The surface that this binder covered on riboflavin synthase had two main parts. One was a helix presenting M185, Y188 and I192, with the charged R196 toward its end. The other was a patch of loops, where the target's first residues, M1, F2 and T3, met the stretch from V87 to Y97. Target residues K135, Y137 and D183 completed the site.

Here is the target sequence: MFTGLVEEMGTVRGVTRGEDSFTLEIGAGVVLDDVKLGDSIAVNGVCLSVTEFGADWFRVGLAPETLRRTDLGDLTEGMRVNLERSVLPTTRMGGHYVQGHVDGTGRIASFEREADALWVRIETDPALMKYVVEKGYVAVDGTSLTVVETGADWFTLTLVAHTQPLIVLPTKAPGDRVNIEADIMAKYAEKILEARR

And here is the starting design, an 86-residue minibinder: SSAIEDEMADLWLDLLGKVYSNDFRDKVSADDRFQAQYNLHKAARILLGMEDEEDAEDVKNETLEQKMKRFMKHMKKVIKIIEKYQ

Backbone model:
Amino acid sequence: MFTGLVEEMGTVRGVTRGEDSFTLEIGAGVVLDDVKLGDSIAVNGVCLSVTEFGADWFRVGLAPETLRRTDLGDLTEGMRVNLERSVLPTTRMGGHYVQGHVDGTGRIASFEREADALWVRIETDPALMKYVVEKGYVAVDGTSLTVVETGADWFTLTLVAHTQPLIVLPTKAPGDRVNIEADIMAKYAEKILEARR
Amino acid sequence: SSAIEDEMADLWLDLLGKVYSNDFRDKVSADDRFQAQYNLHKAARILLGMEDEEDAEDVKNETLEQKMKRFMKHMKKVIKIIEKYQ
């Protein structure tokens, strides 16, 4: 499980494609301090298992489905990614409850500055928007963020100046994909209300 | 669903509303917010019968009263957290 508090941005060092395999090598620091083989690290909000590591890098294997359904399929050498280590229930935490199970992707529609804050507008599948509400939580590329405004197929976020250099989102451009994980509590609420019928 | 399960659902929805209220979120520590959400998650899975396959055998012959007891274990933790900030 994760919190959506990004620990560092990693850098994609390489992408290796085999016949039925895909390996991602990521340069990292902080997330490797206590790393062991098989540990879970969220990469842009996707929970992945460490298959190999060194002093300043780690490797993960990706299934073809993961490549198709997430922005991890867009990665090339030199791109940045958000990294977070998996946490235990007893670990001190911030953010919100994040599973690391991406619900879908969105596309960045625009960036707009307001003083030193950065507004980000994201367009996504209307079907996902029933779980995205104003003042609610959403994980975008594994970053826990508060929703500001919503529409039928879009929502906005605001990034304070302190957050901007710490996460991948400001390094992207309009048209780029982002991973979206809705707050699971919205899905539970829907099912529990349906069961009351 | 049974009257007991309807009561469990009503409590779950009530506590979800309190945990997500602006008043609570403005006061709560990050650790307590996450713990409240984690216990709401665990309680919802029990209520909805969505336990992991590892736990499915342990609850195979569970009565409704036993299910309510497991559910309330988590809900009491959420209540305790909410009361800390009242």
């Amino acid at each position: 499980m994760f919190t959506g508090l990004v620990e560092e941005m990693g850098t994609v060092r390489g992408v290796t494609r085999g016949e039925d395999s895909f390996t991602l090598e990521i340069g990292a620091g902080v997330v490797l301090d206590d790393v062991k083989l098989g540990d879970s690290i969220a990469v842009n909000g996707v929970c992945l298992s460490v298959t190999e590591f060194g002093a300043d890098w780690f490797r993960v294997g990706l299934a073809p489905e993961t490549l198709r359904r997430t922005d991890l399929g867009d990665l090339t050498e030199g791109m940045r990614v958000n990294l977070e280590r998996s946490v235990l229930p007893t670990t001190r935490m911030g953010g919100h409850y994040v599973q690391g199970h991406v619900d879908g992707t969105g596309r960045i529609a625009s960036f707009e500055r307001e003083a030193d804050a950065l507004w980000v507008r994201i367009e996504t599948d209307p079907a996902l928007m029933k779980y995205v509400v104003e003042k609610g939580y959403v994980a975008v590329d594994g970053t826990s963020l508060t929703v500001v405004e919503t529409g039928a197929d879009w929502f906005t976020l605001t990034l304070v100046a302190h957050t901007q250099p710490l996460i991948v989102l400001p390094t992207k451009a309009p048209g780029d994909r982002v991973n979206i994980e809705a707050d699971i509590m919205a899905k539970y609420a829907e099912k529990i209300l349906e069961a009351r019928r | 669903s049974s009257a007991i399960e309807d009561e469990m659902a009503d409590l779950w929805l009530d506590l979800l509303g309190k945990v997500y209220s602006n008043d609570f979120r403005d006061k709560v520590s990050a650790d307590d917010r996450f713990q409240a959400q984690y216990n709401l998650h665990k309680a919802a899975r029990i209520l909805l019968g969505m336990e992991d396959e590892e736990d499915a055998e342990d609850v195979k012959n569970e009565t409704l009263e036993q299910k309510m007891k497991r559910f309330m274990k988590h809900m009491k933790k959420v209540i305790k957290i909410i009361e800390k900030y009242q």

The binder laid its first helix along the target helix, while its third reached across both that helix and the loops. All effects on binding were estimated from modeled structures, and none was tested at the bench. Each mutant was made from, and compared with, the best design so far, which I'll call the incumbent.

We began with L40R+H41G, and the predicted effect was negative. Binder H41 had rested against target Y97 and Y188, hydrogen bonding to both, and glycine gave that up. Arginine at position 40 only grazed target M185, which binder L16 and Y20 also stopped covering. Either the missing ring or a charge beside a nonpolar patch could have been responsible.

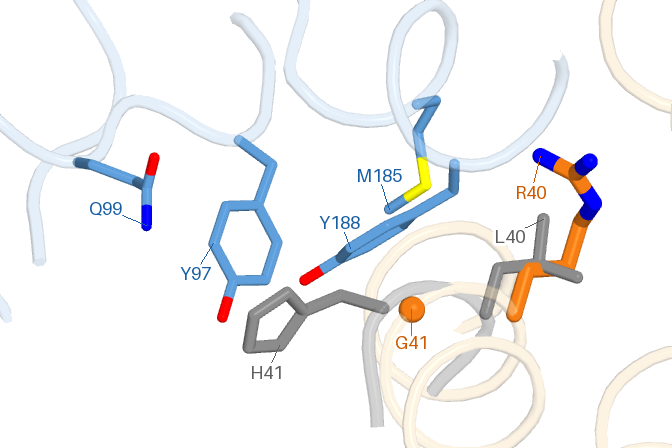
Binder changes H41G and L40R are shown with old side chains in gray, new ones in orange, and target Y97, Q99, M185 and Y188 in blue. In every panel, a dashed line is a polar contact in that particular model; the discussion ignores those that don't recur across predictions.

Next came A30G+Y38L, whose predicted effect was positive. Leucine kept the tyrosine's contacts with target M1 and Y97 but let go of P89, as did binder Q35. Position 30 still only brushed the loop, while binder D31 shifted its packing from target R92 to M93. Perhaps the helix sat more comfortably against the loops, though neither change could be credited alone. Both were carried forward in the new incumbent.

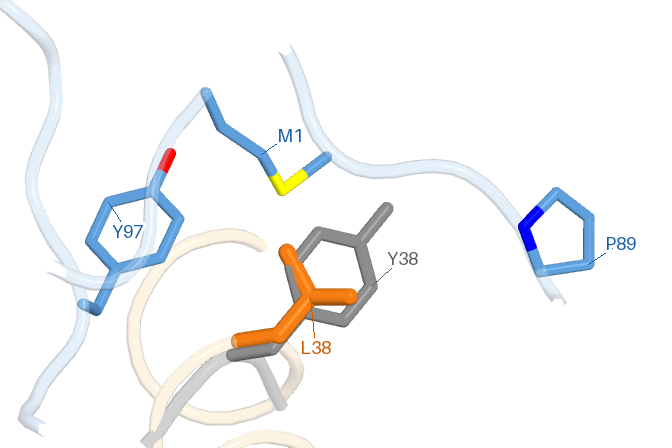
Binder change Y38L appears with target M1, P89 and Y97.

Y20E+R33Q was expected to hurt. Binder Y20 had touched target Y137, D183 and M185 and hydrogen bonded to D183. Glutamate replaced all that with a negative charge near the aspartate, a likely repulsion. Binder Q33 also lacked the arginine's hydrogen bond to the backbone of target G95, so both changes may have contributed.

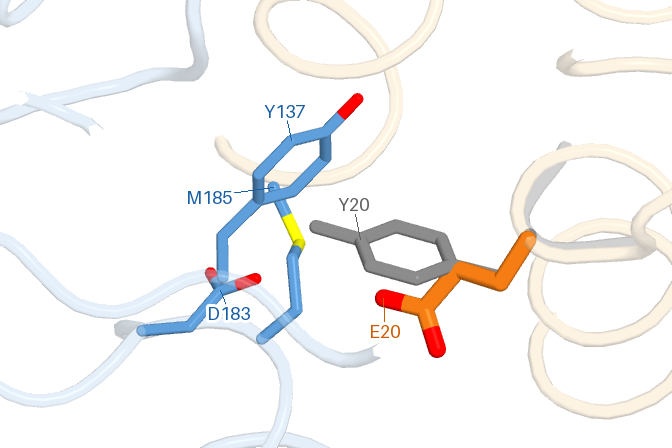
Binder change Y20E is shown beside target Y137, D183 and M185.

For Q37K+H41N, the predicted effect was strongly negative. Binder Q37 had lain against target H96 and hydrogen bonded to the backbone of Y97, whereas lysine made only glancing contacts. Asparagine at 41 still touched target Y97 and Y188 but bonded only to Y188. Both positions had thus lost their polar hold on Y97, a plausible source of the cost.

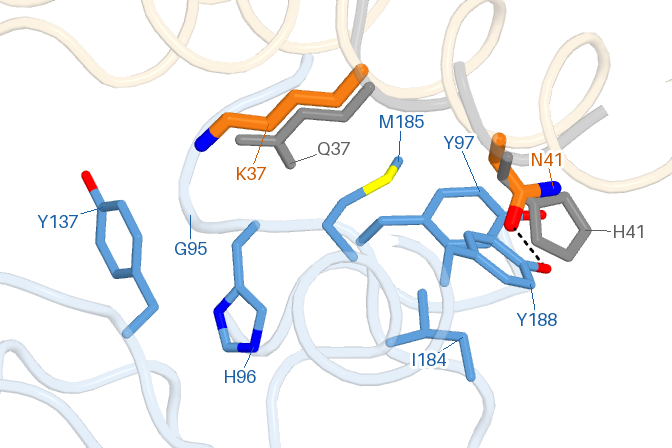
Binder changes H41N and Q37K appear among target residues including H96, Y97 and Y188.

Q37Y+L48W had a negative predicted effect. Tyrosine at 37 hydrogen bonded to target Y137, but the bond to the Y97 backbone was gone. Tryptophan at 48 stayed against target K191 while trading I192 for Y188. The larger rings found new partners, which apparently did not make up for the old ones.

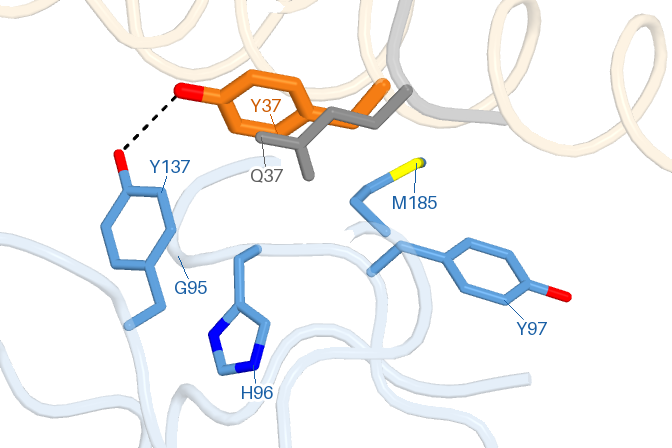
Binder change Q37Y is drawn with target G95, H96, Y97, Y137 and M185.

With F34M+L47I, the prediction hardly moved. Binder F34 had nestled among target M1, T3, V87, M93, H96 and Y97, and methionine reached all of these except V87. Isoleucine at 47 met target I192 just as leucine had. Similar hydrophobic coverage seemed to give a similar result, and the incumbent stayed.

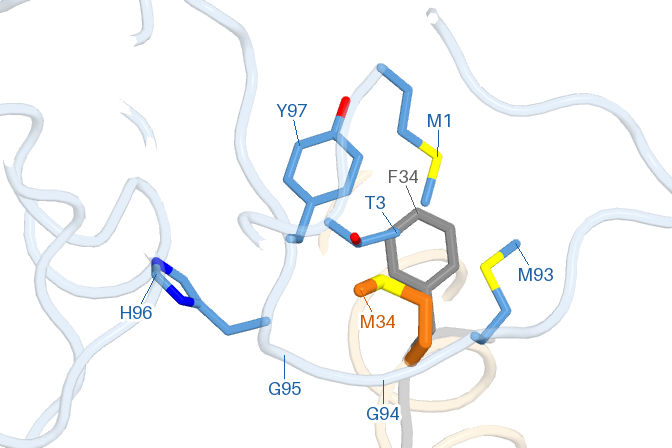
Binder change F34M is shown among target residues including M1, T3, M93, H96 and Y97.

L16Q+G30I was expected to hurt badly. Binder L16 had covered target M185, and the polar glutamine scarcely reached it. Isoleucine at 30 pressed against target G94, where glycine had left space. Uncovering the methionine, crowding the loop, or both could explain the result, despite a new hydrogen bond from binder R33 to target Y137.

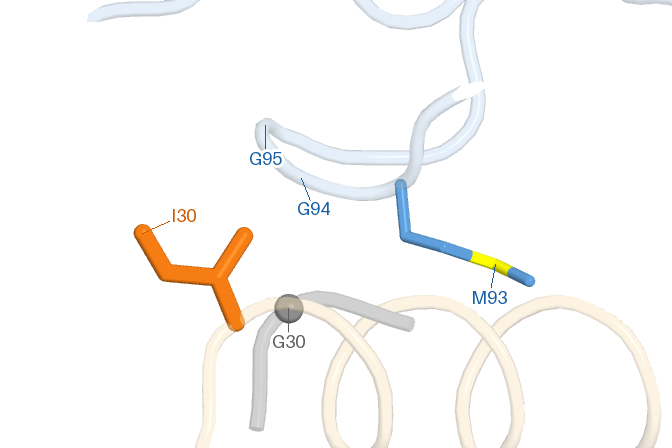
Binder change G30I appears beside target M93, G94 and G95.

Then came D6K+F34S, with a negative predicted effect. Lysine at 6 removed a salt bridge to target R196. Serine at 34 gave up the phenylalanine's broad contact with the target loops and merely skimmed M93 and G94. A small polar group probably left that pocket underfilled, although the charge reversal could have shared the blame.

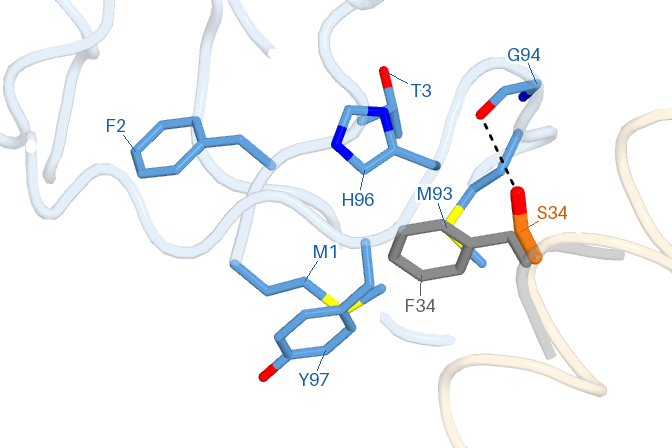
Binder change F34S is drawn with target residues including M1, T3, M93, G94 and Y97.

L38M+L40F was expected to make little difference. Methionine at 38 touched the same target residues as leucine, M1 and Y97, and phenylalanine at 40 remained on target M185. Both positions appeared to have some latitude in shape among nonpolar side chains. Neither change was kept.

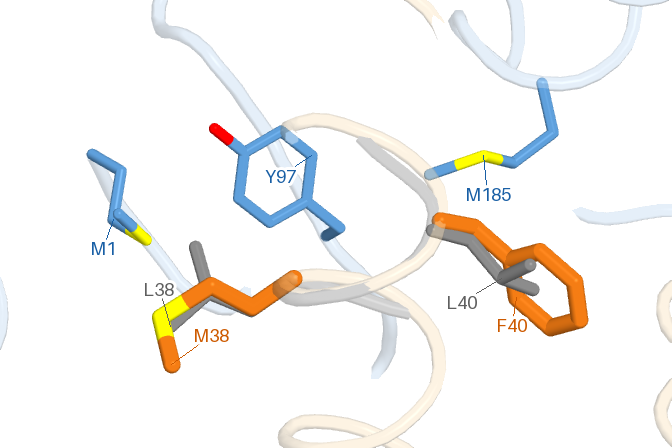
Binder changes L38M and L40F are shown with target M1, Y97 and M185.

For the single change A9G, the predicted effect was about neutral. In the incumbent, binder A9 only grazed target I192 and R196, so removing its methyl group presumably sacrificed little. A backbone hydrogen bond appeared between binder D6 and target R196, but the incumbent held.

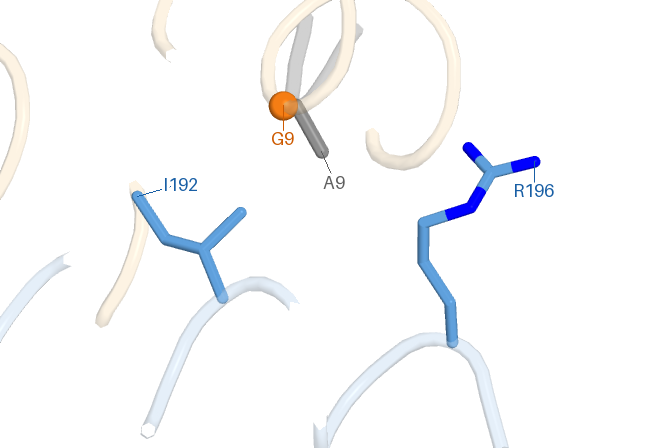
Binder change A9G appears near target I192 and R196.

D31V+A44W had a strongly negative predicted effect. Valine at 31 stayed against target M93 but lost the aspartate's hydrogen bond to its backbone. Tryptophan at 44 spread over target Y188, K191 and I192 and bonded to the Y188 backbone. Yet binder R45 lost contact with Y188, and binder L48 with I192, suggesting that the big ring displaced its own neighbors.

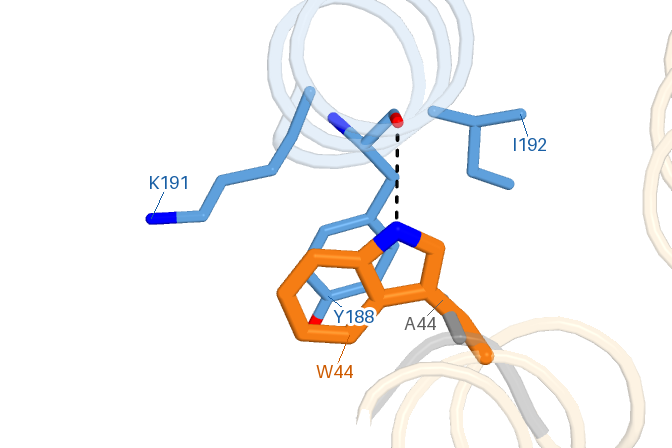
Binder change A44W is shown against target Y188, K191 and I192.

L40F+H41S was expected neither to help nor to hurt appreciably, and it was set aside. Phenylalanine again covered target M185. Serine, small as it is, preserved the histidine's contacts and hydrogen bonds with both target Y97 and Y188. Recall that glycine and asparagine had not. Bridging those tyrosines may therefore have mattered more than having a ring at 41.

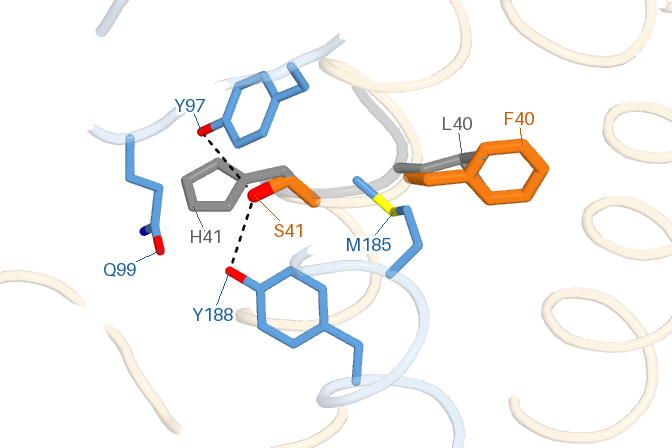
Binder changes H41S and L40F are drawn with target Y97, Q99, M185 and Y188.

Q37H, on its own, was expected to hurt. Histidine kept contact with target H96 and added Y137, but it missed the backbone of Y97. Lysine and tyrosine had lost the same hydrogen bond, and here no second change clouded the comparison. Glutamine's amide probably had the reach and geometry that this stretch of backbone required.

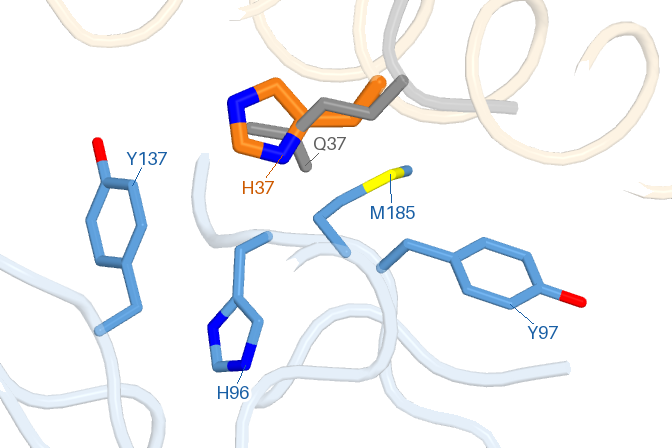
Binder change Q37H appears with target H96, Y97, Y137 and M185.

The predicted effect of Y20L+G30D was negative. Leucine at 20 made no lasting contact with the target, abandoning Y137, D183 and M185, while aspartate at 30 leaned on target G94. Charge repulsion at position 20 was absent this time, so losing the tyrosine may have been enough, though a side chain at 30 could also have cost something.

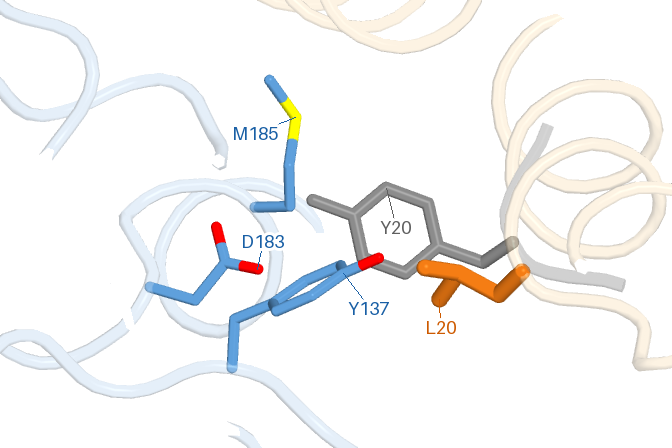
Binder change Y20L is shown with target Y137, D183 and M185.

L11D left the prediction essentially unchanged and was not retained. Neither leucine nor aspartate at this binder position engaged the target consistently. The salt bridge from binder D6 to target R196 disappeared, as it had with F34M+L47I, hinting that this pairing was dispensable.

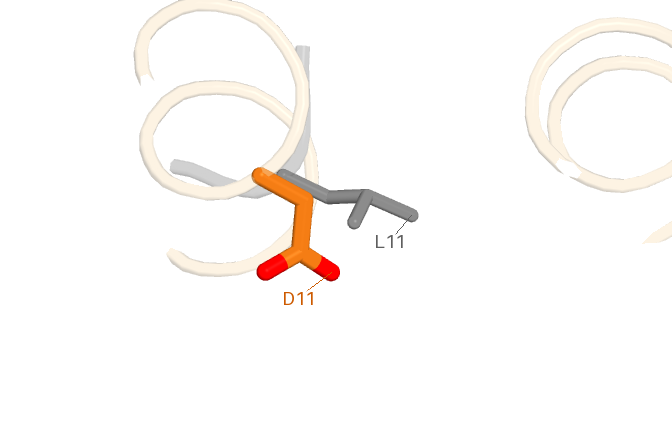
Binder change L11D is shown with no target residue near enough to be drawn.

A44L was expected to hurt a great deal. Leucine kept the alanine's contact with target Y188 and reached I192 as well. But binder L13 came away from target A189 and L193, and binder R45 from Y188. Together with the tryptophan mutant, this suggested a tight spot where extra bulk wedged the surrounding surfaces apart.

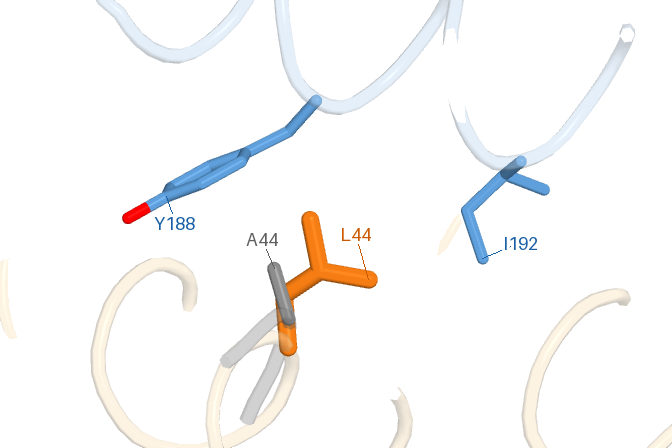
Binder change A44L appears beside target Y188 and I192.

F34W was expected to help. Tryptophan retained the contacts with target M1, T3, V87, H96 and Y97, gave up M93, and added a hydrogen bond to the backbone of F2. Its indole offers an NH donor that phenylalanine lacks, so it plausibly filled the pocket while satisfying a polar group there. This mutant became the incumbent.

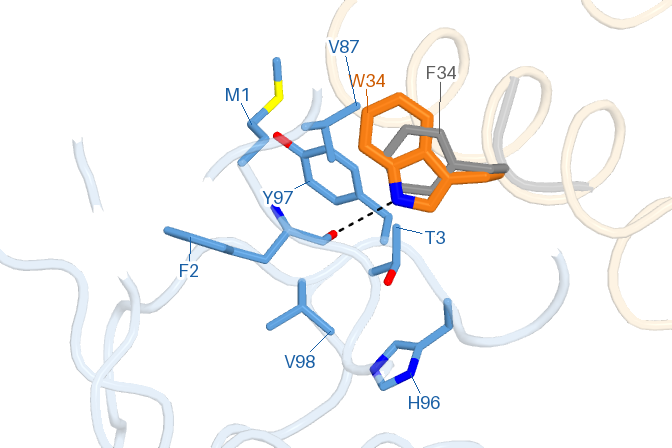
Binder change F34W is drawn among target M1, F2, T3, V87, H96, Y97 and V98.

For D31Q+R45Q, the predicted effect was roughly neutral. Glutamine at 31 lay against target M93 as aspartate had, while glutamine at 45 largely withdrew from target Y188. Binder R25 and R33 gained interactions with target Y137, which may have offset that loss. The incumbent stayed in place.

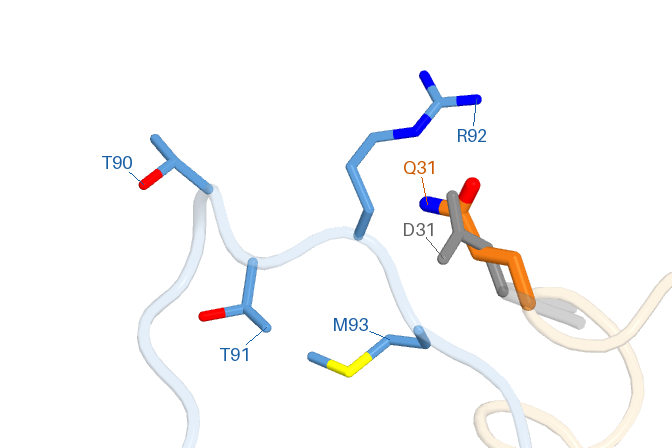
Binder change D31Q is shown beside target T90, T91, R92 and M93.

So the best design overall carried A30G+F34W+Y38L. Relative to the start, the predicted effect was strongly positive, and the interface was modeled with confidence.

Here is its sequence: SSAIEDEMADLWLDLLGKVYSNDFRDKVSGDDRWQAQLNLHKAARILLGMEDEEDAEDVKNETLEQKMKRFMKHMKKVIKIIEKYQ

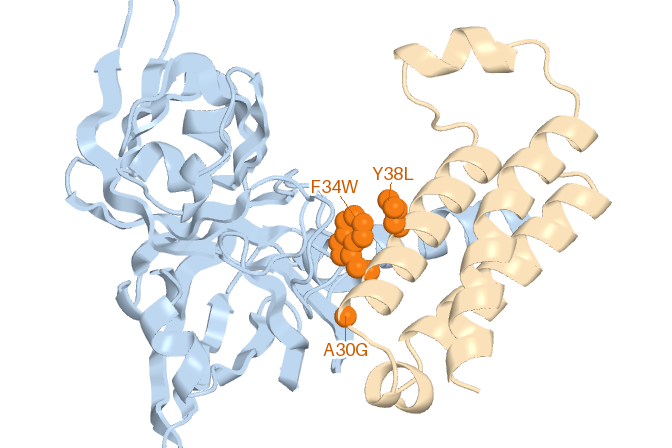
The whole final complex is shown with the target in pale blue, the binder in pale orange, and side chains that differ from the start as orange spheres.

What, then, did this target want from a binder? At the loops, the predictions favored a large hydrophobic side chain at binder position 34, best of all tryptophan with its bond to the target F2 backbone, and glutamine at 37 to reach the target Y97 backbone. Glycine at 30 and leucine at 38 were favored as a pair, with methionine apparently acceptable at 38. Toward the target helix, they favored a small alanine at binder position 44. Paired changes pointed, less directly, to histidine or serine at 41 bridging target Y97 and Y188, tyrosine at 20 meeting target Y137 and D183, and nonpolar residues at 16 and 40 covering target M185.

Binder positions 9, 11, 45 and 47 tolerated the changes tried. The predictions argued against bulk at 44, and possibly at 30, a small polar residue at 34, an acid beside target D183, and polar replacements over target M185. They also disfavored side chains that gained contacts of their own while costing the hydrogen bond to the target Y97 backbone or the close fit of their neighbors.